# Nanobody variants against a sugar metabolism cluster protein

The target is a sugar metabolism cluster protein: MADDDEGANLLIEVTKDFGETYAEVQAWAVPPSDRYPDGIKYSMQYGTTDGKTIIRYDNFPDHPGAAPHHKHLSNGKIEDIEFSGLEALYDRFKQEVRDHGEHW

The starting nanobody, numbered sequentially along its chain: EVQLVESGGGVVQPGGSLRLSCAASGFTVSDHSMYWYRQAAGIERELIASILSSGSTYYVDSVKGRFTISRDNSENTMYLQMNSLRAEDTGLYYCAALAPRRGVYREYWGQGTLVTVSS

Co-folded model of the target and the binder:
């Protein structure tokens, strides 16, 4: 059972296929809680089709010491990111994928 | 049903102007992120301008200062005003939006309108 899915309503669903890489953006409205105090849960992932993550933006609380909103890099680093809403974050993520050479 | 329909493309001389339109249905243009893309022959389609629901805009360097993105809620239409056109601006222009259908946001695309800049 995934506590994170209880009461969740899908808000964003975008998938892009770049061939050997892909992007997947999912966001949900969830009941506000200590884990998701603003009632939003999301994952925006750019990776290879063989299973490697290049960039992921998420607000999952499973990383002690990380800011609530953060990005995972291919070298394993986690960096803080600013959150001004899902639309702004989606556009920032899309730009970062383009900076890696993808045509999105 | 979400639909985007571009219009306003045509043939224009260098230094000329065109205004492209993107008529939207199924959502309100001012409430959502919308985009203009351009695809030249033999090149991948690329983002050239965007406008967020907040009204914030972004332009790639090659069009900044020459192109202006805007929208008109009374006509539910986004525009791209293109001034000082160059041969390099020739291509198929698409509008796109991050918009909801049944409460879920997805990317939607128009069919494209052709702009040719030639003497």
């Amino acid at each position: 059972m995934a506590d994170d899915d209880e009461g969740a309503n899908l808000l964003i669903e975008v998938t892009k296929d770049f061939g050997e890489t892909y992007a997947e953006v999912q966001a949900w409205a969830v009941p506000p809680s200590d884990r998701y105090p603003d009632g939003i849960k999301y994952s925006m992932q750019y990776g290879t089709t063989d299973g490697k993550t290049i960039i992921r933006y998420d607000n999952f609380p499973d990383h002690p010491g990380a800011a609530p909103h953060h990005k995972h890099l291919s070298n394993g680093k986690i960096e803080d990111i600013e959150f001004s809403g899902l639309e702004a974050l989606y556009d920032r993520f899309k730009q970062e994928v383009r900076d890696h050479g993808e045509h999105w | 049903e979400v639909q985007l329909v571009e219009s306003g493309g045509g043939v224009v001389q260098p230094g000329g102007s065109l205004r492209l339109s993107c008529a939207a249905s199924g959502f309100t243009v001012s409430d959502h992120s919308m985009y203009w893309y351009r695809q030249a022959a033999g090149i991948e389609r690329e983002l050239i301008a965007s406008i967020l629901s907040s009204g914030s805009t972004y332009y790639v360097d090659s069009v900044k200062g020459r192109f202006t993105i805007s929208r008109d809620n009374s006509e539910n239409t986004m525009y791209l005003q293109m001034n000082s056109l160059r041969a390099e601006d020739t291509g198929l222009y698409y509008c796109a939006a991050l918009a909801p259908r049944r409460g879920v946001y997805r990317e939607y695309w128009g069919q494209g309108t052709l702009v040719t800049v030639s003497s």

All structures and binding outcomes here come from computation, and none has been measured.

## CDR3 along the target strand and CDR1 on the helix

For the Leu52→Val + Tyr105→His + Glu107→Asp variant, we'd expect binding to be far weaker than that of the starting design, our first incumbent. In the incumbent, binder Leu52 rests on target Asp91, Tyr105 lies along target Leu11 and Ile12, and Glu107 forms salt bridges with target Lys16 and Lys94. Each replacement is smaller and may fall short of its partners, but the variant has no reliable modelled pose, and no swap can be singled out.

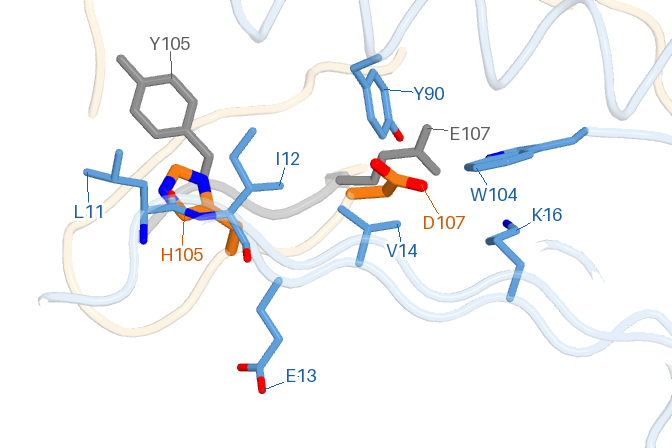
Tyr105→His and Glu107→Asp overlaid on the earlier pose near target Leu11, Ile12 and Lys16, with old side chains gray, new ones orange and target residues blue. Each close-up shows one of several predicted models, with close polar atoms joined by dashes; only those that persist from model to model count as bonds in the text.

The Tyr35→Arg change is predicted to hurt binding badly. This CDR1 tyrosine sits against Asp91 on the target helix and hydrogen-bonds to it. Arginine might look like a natural partner for an aspartate, yet no convincing complex emerges. Losing the ring and bringing positive charge near target Lys94 are both plausible costs.

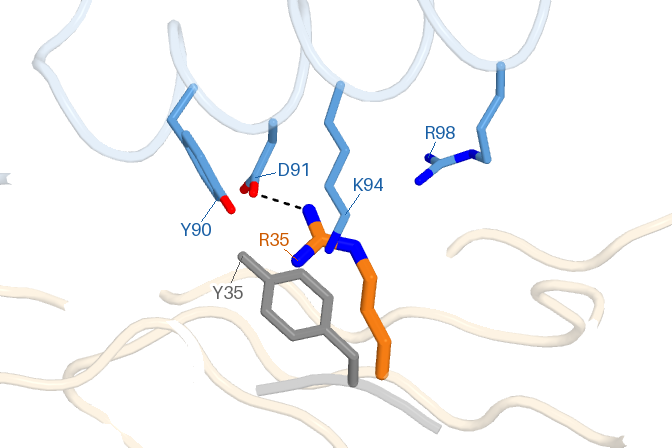
Tyr35→Arg beside target Tyr90, Asp91, Lys94 and Arg98.

The modelled interaction of the Ser33→Thr + Arg102→Gly + Val104→Arg variant loses a great deal of strength against the incumbent. Binder Thr33 gives up serine's hydrogen bonds to target Glu87 and Asp91, while position 102 has no lasting contact either way. Binder Arg104 stays on target Leu10 and adds a salt bridge to Glu13, but binder Glu107 comes off target Val14. The new charge pair apparently cannot cover the losses.

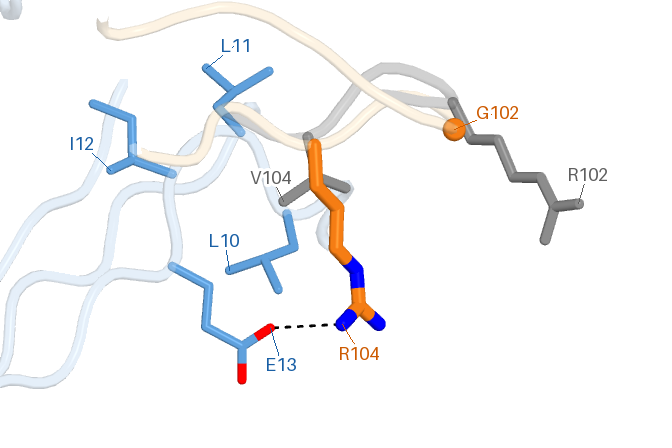
Val104→Arg and Arg102→Gly, with target Leu10 through Glu13.

Against the target, His32→Asn makes for a better predicted binder, which becomes the incumbent. The contacts don't explain why. Both residues only graze target Glu87 from CDR1, and binder Ser33 and Tyr35 actually lose their hydrogen bonds to target Asp91.

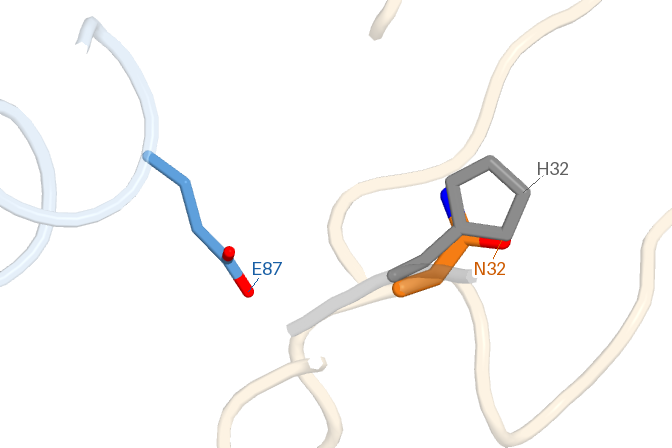
His32→Asn next to target Glu87.

For the Tyr105→Val variant, we'd expect much weaker binding than the incumbent's. Valine keeps this CDR3 position's backbone pairing with target Leu11 and Glu13 and still touches Ile12, while binder Tyr35 regains its hold on target Asp91. Since the strand pairing survives, the likely loss is the broad surface that an aromatic ring can lay over the strand.

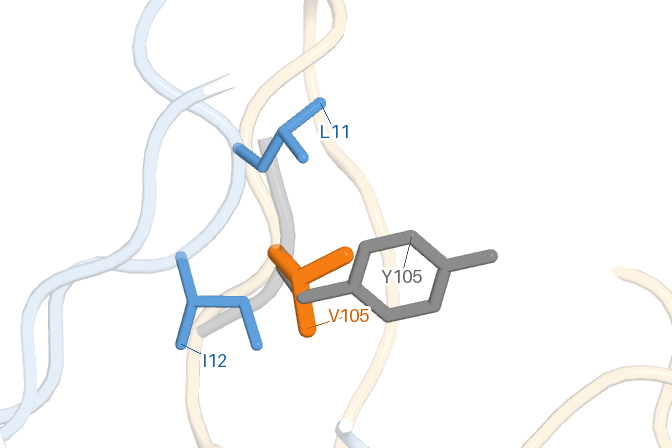
Tyr105→Val against target Leu11 and Ile12.

The Gly103→Tyr change hurts predicted binding. Either residue at this CDR3 position merely brushes target Leu10 and Leu11, so the ring buys no real contact. Glycine can adopt backbone angles that other residues find costly, and the loop may depend on that.

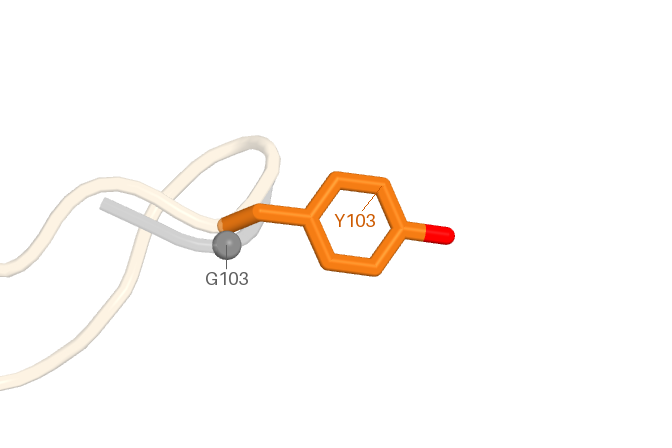
Gly103→Tyr, with no target residue close enough to draw.

The computed interaction of the Ser33→Pro + Arg102→Tyr + Glu107→Asp variant is far weaker than the incumbent's, and its pose is uncertain. Binder Ser33 makes backbone and side-chain hydrogen bonds to target Glu87, and proline has neither an amide hydrogen nor a hydroxyl to offer. Asp107 again shortens the binder's reach toward the target lysines, whereas Arg102 has no stable contact to lose. Their separate costs are unknown.

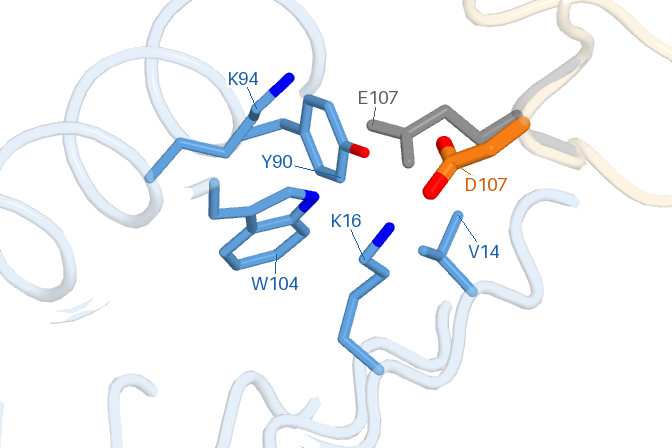
Glu107→Asp overlaid on the earlier pose, among target Lys16, Tyr90, Lys94 and Trp104.

Against the target, Tyr35→Trp makes for a better binder in the prediction, and it joins Asn32 in the incumbent. With Asn32 present, binder Tyr35 only skims target Tyr90, Asp91 and Lys94. Tryptophan settles against Tyr90, and binder Glu107 gains packing with target Tyr90 and Trp104. The larger ring probably fills slack beside the helix while keeping the aromatic character that arginine lacks.

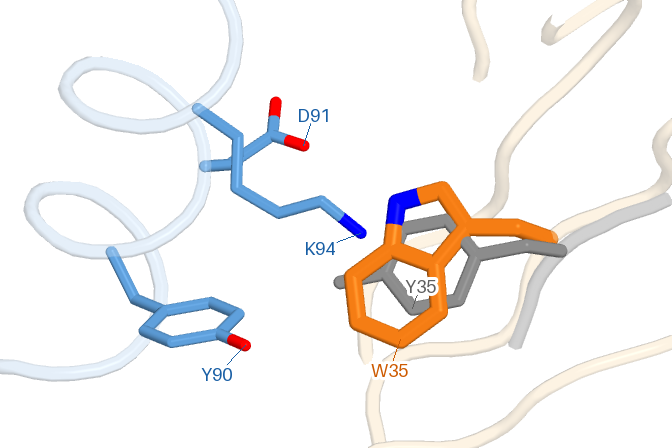
Tyr35→Trp facing target Tyr90, Asp91 and Lys94.

## The charged contacts and the CDR3 loop

For the Ser33→Arg + Arg106→Gln + Glu107→Thr variant, we'd expect binding far below the incumbent's. It cannot be placed on the target with confidence. The CDR3 swaps remove the charges that pair binder Arg106 with target Glu13 and binder Glu107 with target Lys16 and Lys94. That seems a likely cause, although a bulky arginine at binder position 33 could contribute.

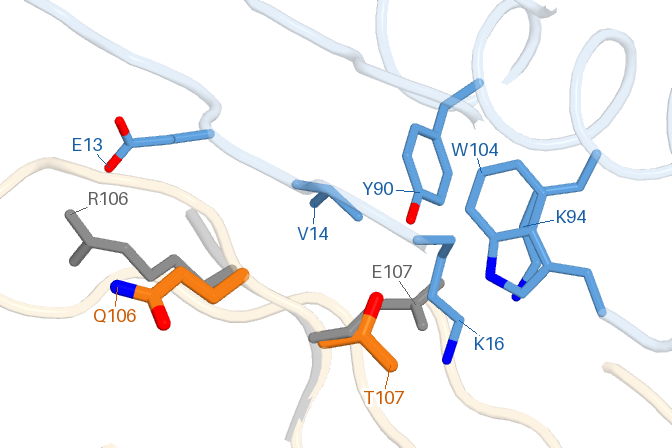
Glu107→Thr and Arg106→Gln overlaid on the earlier pose near target Glu13, Lys16 and Lys94.

The Ser33→Phe + Ser50→Asp + Val104→Leu change is computed to hurt binding. Packing actually spreads, with binder Phe33 reaching target Tyr90 and Asp91, and binder Leu104 extending from target Leu10 to Leu11 and Ile12. However, Asp50 in CDR2 puts a negative charge close to target Asp91, and the pose shifts. Repulsion is a reasonable suspect, though this variant doesn't isolate it.

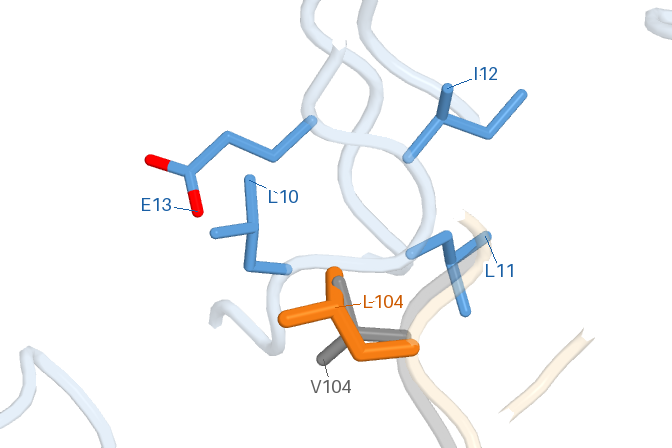
Val104→Leu alongside target Leu10 through Glu13.

The interaction made by the Gly103→Pro variant loses much of its predicted strength. Proline itself hardly meets target Leu11. Elsewhere, binder Leu52, Leu98 and Val104 pick up packing, while Glu107 loses its packing against target Tyr90. As tyrosine also fares poorly here, the simplest reading is that CDR3 needs glycine's backbone freedom, which proline restricts most.

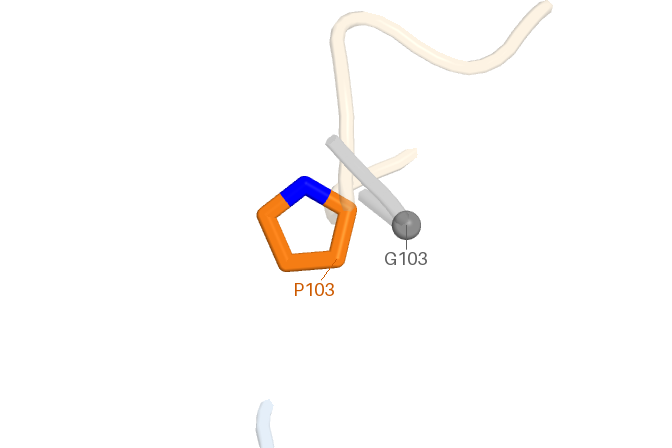
Gly103→Pro, with no target residue near enough to show.

Against the target, Ser33→Lys makes for a worse modelled binder. Lysine keeps the backbone bond to target Glu87 and trades serine's side-chain bond for a salt bridge with Asp91. Meanwhile, binder Leu47 leaves target Arg98, binder Leu52 leaves target Asp91, and binder Glu107 loses its bridge to target Lys16. Accommodating the long side chain seems to cost more than it earns.

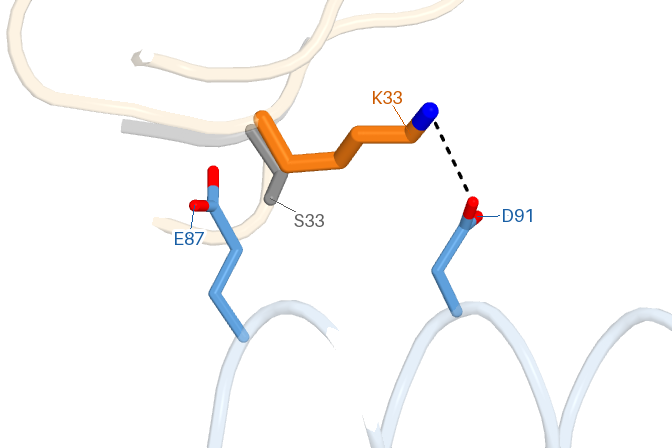
Ser33→Lys with target Glu87 and Asp91.

For the Ser53→His + Tyr58→Leu + Glu107→Lys variant, we'd expect a steep drop in binding from the incumbent. No dependable pose is found. Binder Lys107 would put positive charge between target Lys16 and Lys94, which is the most obvious problem. In CDR2, His53 may also disturb serine's hydrogen bonds to target Glu87, while Tyr58 has only a glancing contact with target Gln95 to lose.

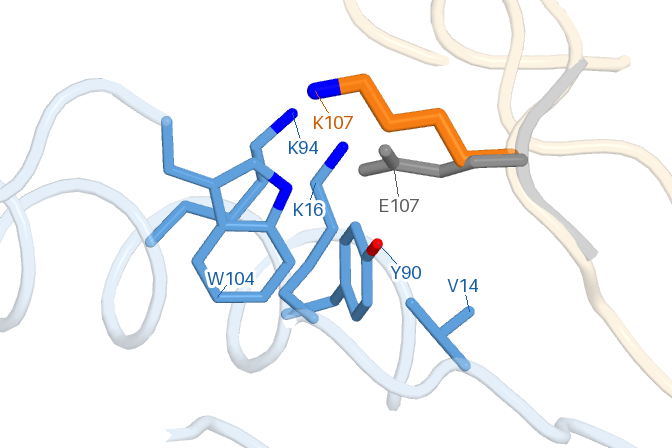
Glu107→Lys overlaid on the earlier pose, among target Lys16, Tyr90, Lys94 and Trp104.

## Around target Glu87 and Tyr90

The Asn32→Tyr change is predicted to hurt binding severely. Tyrosine, like asparagine, scarcely reaches target Glu87, so direct contacts offer no explanation. Asparagine outranks both histidine and tyrosine here, which may mean that a smaller side chain suits the shape of CDR1.

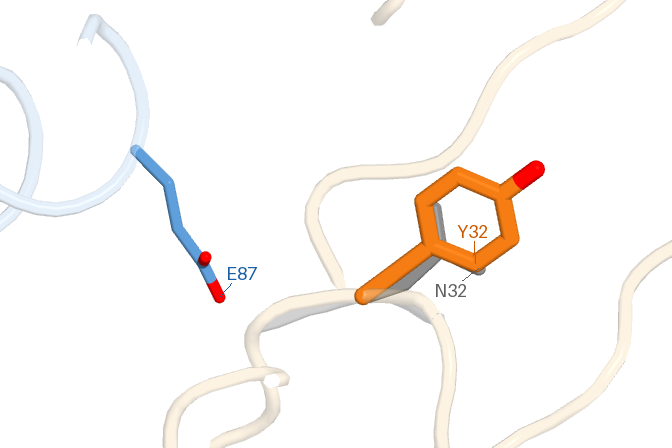
Asn32→Tyr next to target Glu87.

The modelled interaction of the Ser33→Thr + Leu52→Ile + Arg106→Lys variant loses strength against the incumbent. This time binder Thr33 keeps serine's contacts with target Glu87, and framework Tyr37 gains a hydrogen bond to the backbone of target Trp104. But binder Ile52 no longer touches target Asp91, and binder Lys106 fails to reproduce arginine's salt bridge with target Glu13. Even conservative swaps alter branching and reach, and either loss could matter.

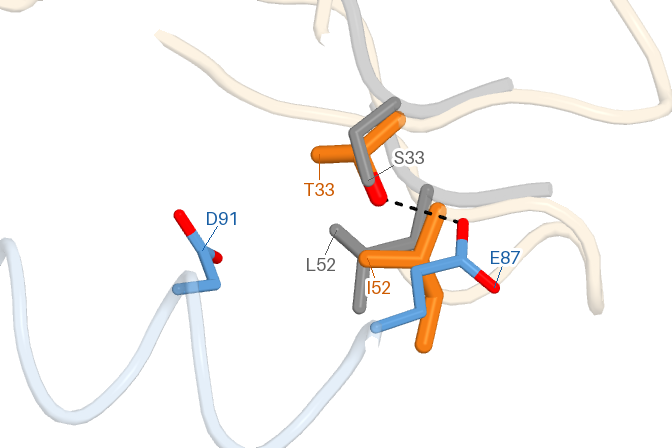
Ser33→Thr and Leu52→Ile near target Glu87 and Asp91.

Against the target, Leu98→Arg is expected to make a far worse binder. This CDR3 leucine leans on target Tyr90, and the arginine variant has no trustworthy pose. A long, charged side chain probably fits poorly in a hydrophobic spot where it would have to shed water.

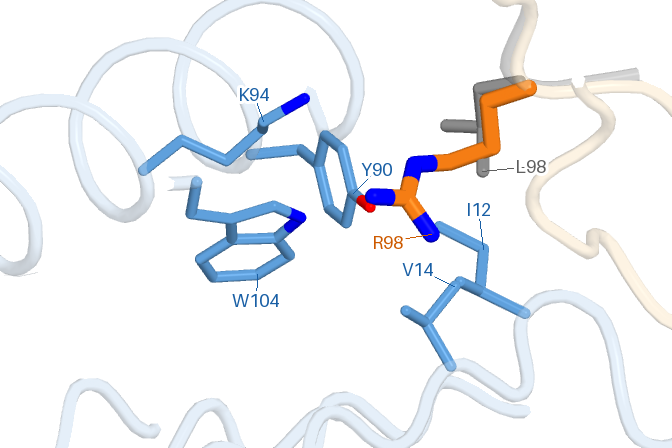
Leu98→Arg overlaid on the earlier pose near target Ile12, Val14, Tyr90 and Lys94.

For the Ser33→Leu + Trp35→Tyr + Tyr58→Asp variant, we'd expect stronger binding than the incumbent's, and all three swaps carry forward. Binder Leu33 loses serine's side-chain hydrogen bond but keeps the backbone bond to target Glu87, and spreads across Glu87, Tyr90 and Asp91. The restored binder Tyr35 hydrogen-bonds to target Asp91 and rests on Lys94, while binder Asp58 makes no persistent contact. Leucine may take over tryptophan's job of covering target Tyr90, but the gain belongs to the set.

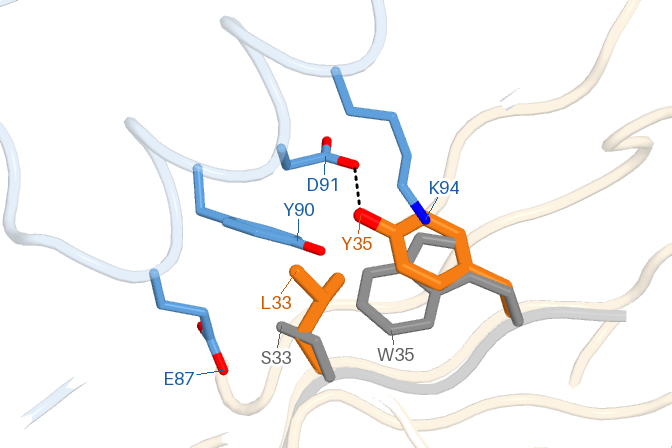
Ser33→Leu and Trp35→Tyr against target Glu87, Tyr90, Asp91 and Lys94.

The Ser53→Arg change hurts computed binding. Arginine keeps the CDR2 backbone bond to target Glu87 and lies against that residue, but it loses serine's side-chain hydrogen bond and forms no salt bridge in return. A short hydroxyl appears better placed for this carboxylate than a long, positive side chain.

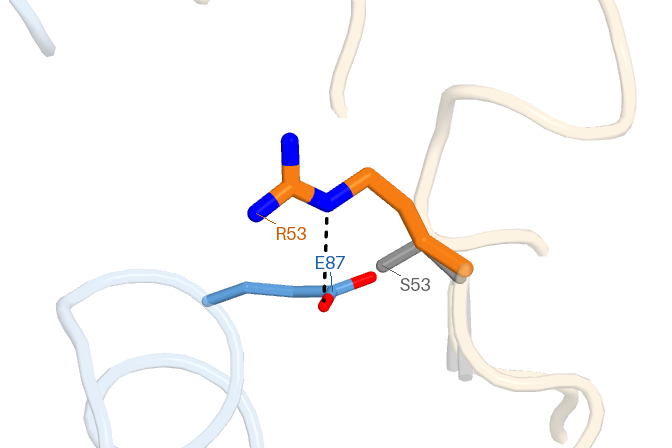
Ser53→Arg beside target Glu87.

The predicted interaction of the Leu98→Tyr variant is much weaker than the incumbent's. Leucine's contact with target Tyr90 gives way to a complex with no settled pose. Since neutral tyrosine suffers as arginine does, charge is unlikely to be the whole story, and the space may simply be too tight for a larger, more polar residue.

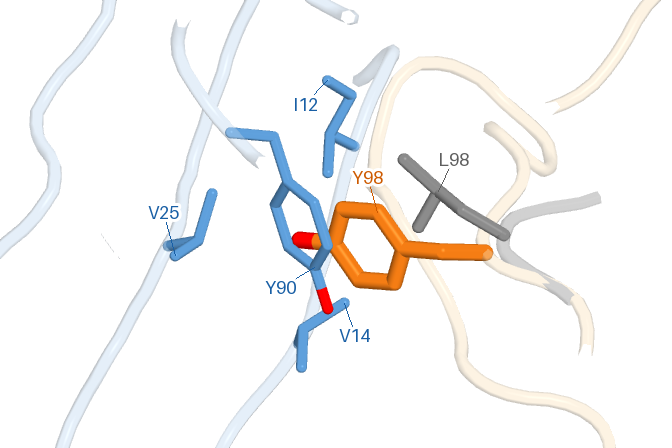
Leu98→Tyr overlaid on the earlier pose, among target Ile12, Val14, Val25 and Tyr90.

## The whole interface

The best design overall is the last incumbent, which carries His32→Asn + Ser33→Leu + Tyr58→Asp, with position 35 back at tyrosine. It is predicted to bind far better than the start, and its interface is modelled with confidence.

Its sequence is: EVQLVESGGGVVQPGGSLRLSCAASGFTVSDNLMYWYRQAAGIERELIASILSSGSTDYVDSVKGRFTISRDNSENTMYLQMNSLRAEDTGLYYCAALAPRRGVYREYWGQGTLVTVSS

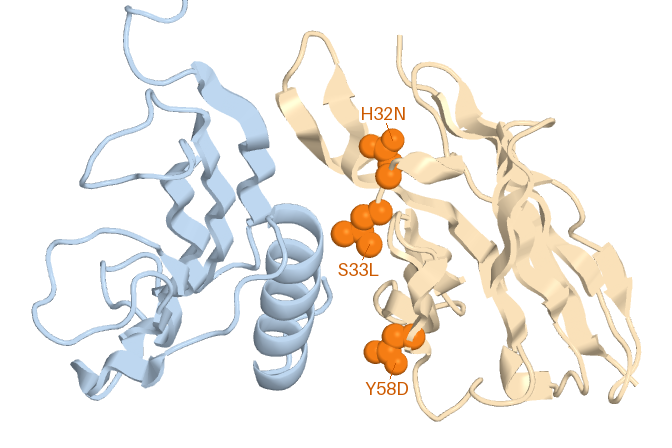
The final complex, with the target pale blue, the binder pale orange and side chains that differ from the start as orange spheres.

Along the target strand, the predictions favor a CDR3 that pairs its backbone with target Leu11 and Glu13, with tyrosine at binder position 105 and glycine at 103. They also favor binder Arg106 opposite target Glu13 and a full-length Glu107 between target Lys16 and Lys94, although those two positions are only ever changed alongside others.

On the helix, they favor a compact hydrophobic Leu98 against target Tyr90, an aromatic residue at binder position 35, serine at 53 for target Glu87, and asparagine at binder position 32. Binder Leu33 does well in combination with Tyr35 and Asp58, and Leu52 adds packing nearby. Framework Tyr37, Glu44 and Leu47 reach target Trp104, His103 and Arg98 respectively, but no variant tests them.

The predictions argue against bulky or charged residues at binder position 98, replacing Gly103, shortening or reversing the charge of Glu107, and probably placing an acid beside target Asp91. They also give no reward for adding positive side chains just because the target has acids nearby: arginine at binder position 35 or 53 and lysine at 33 each weaken modelled binding on their own.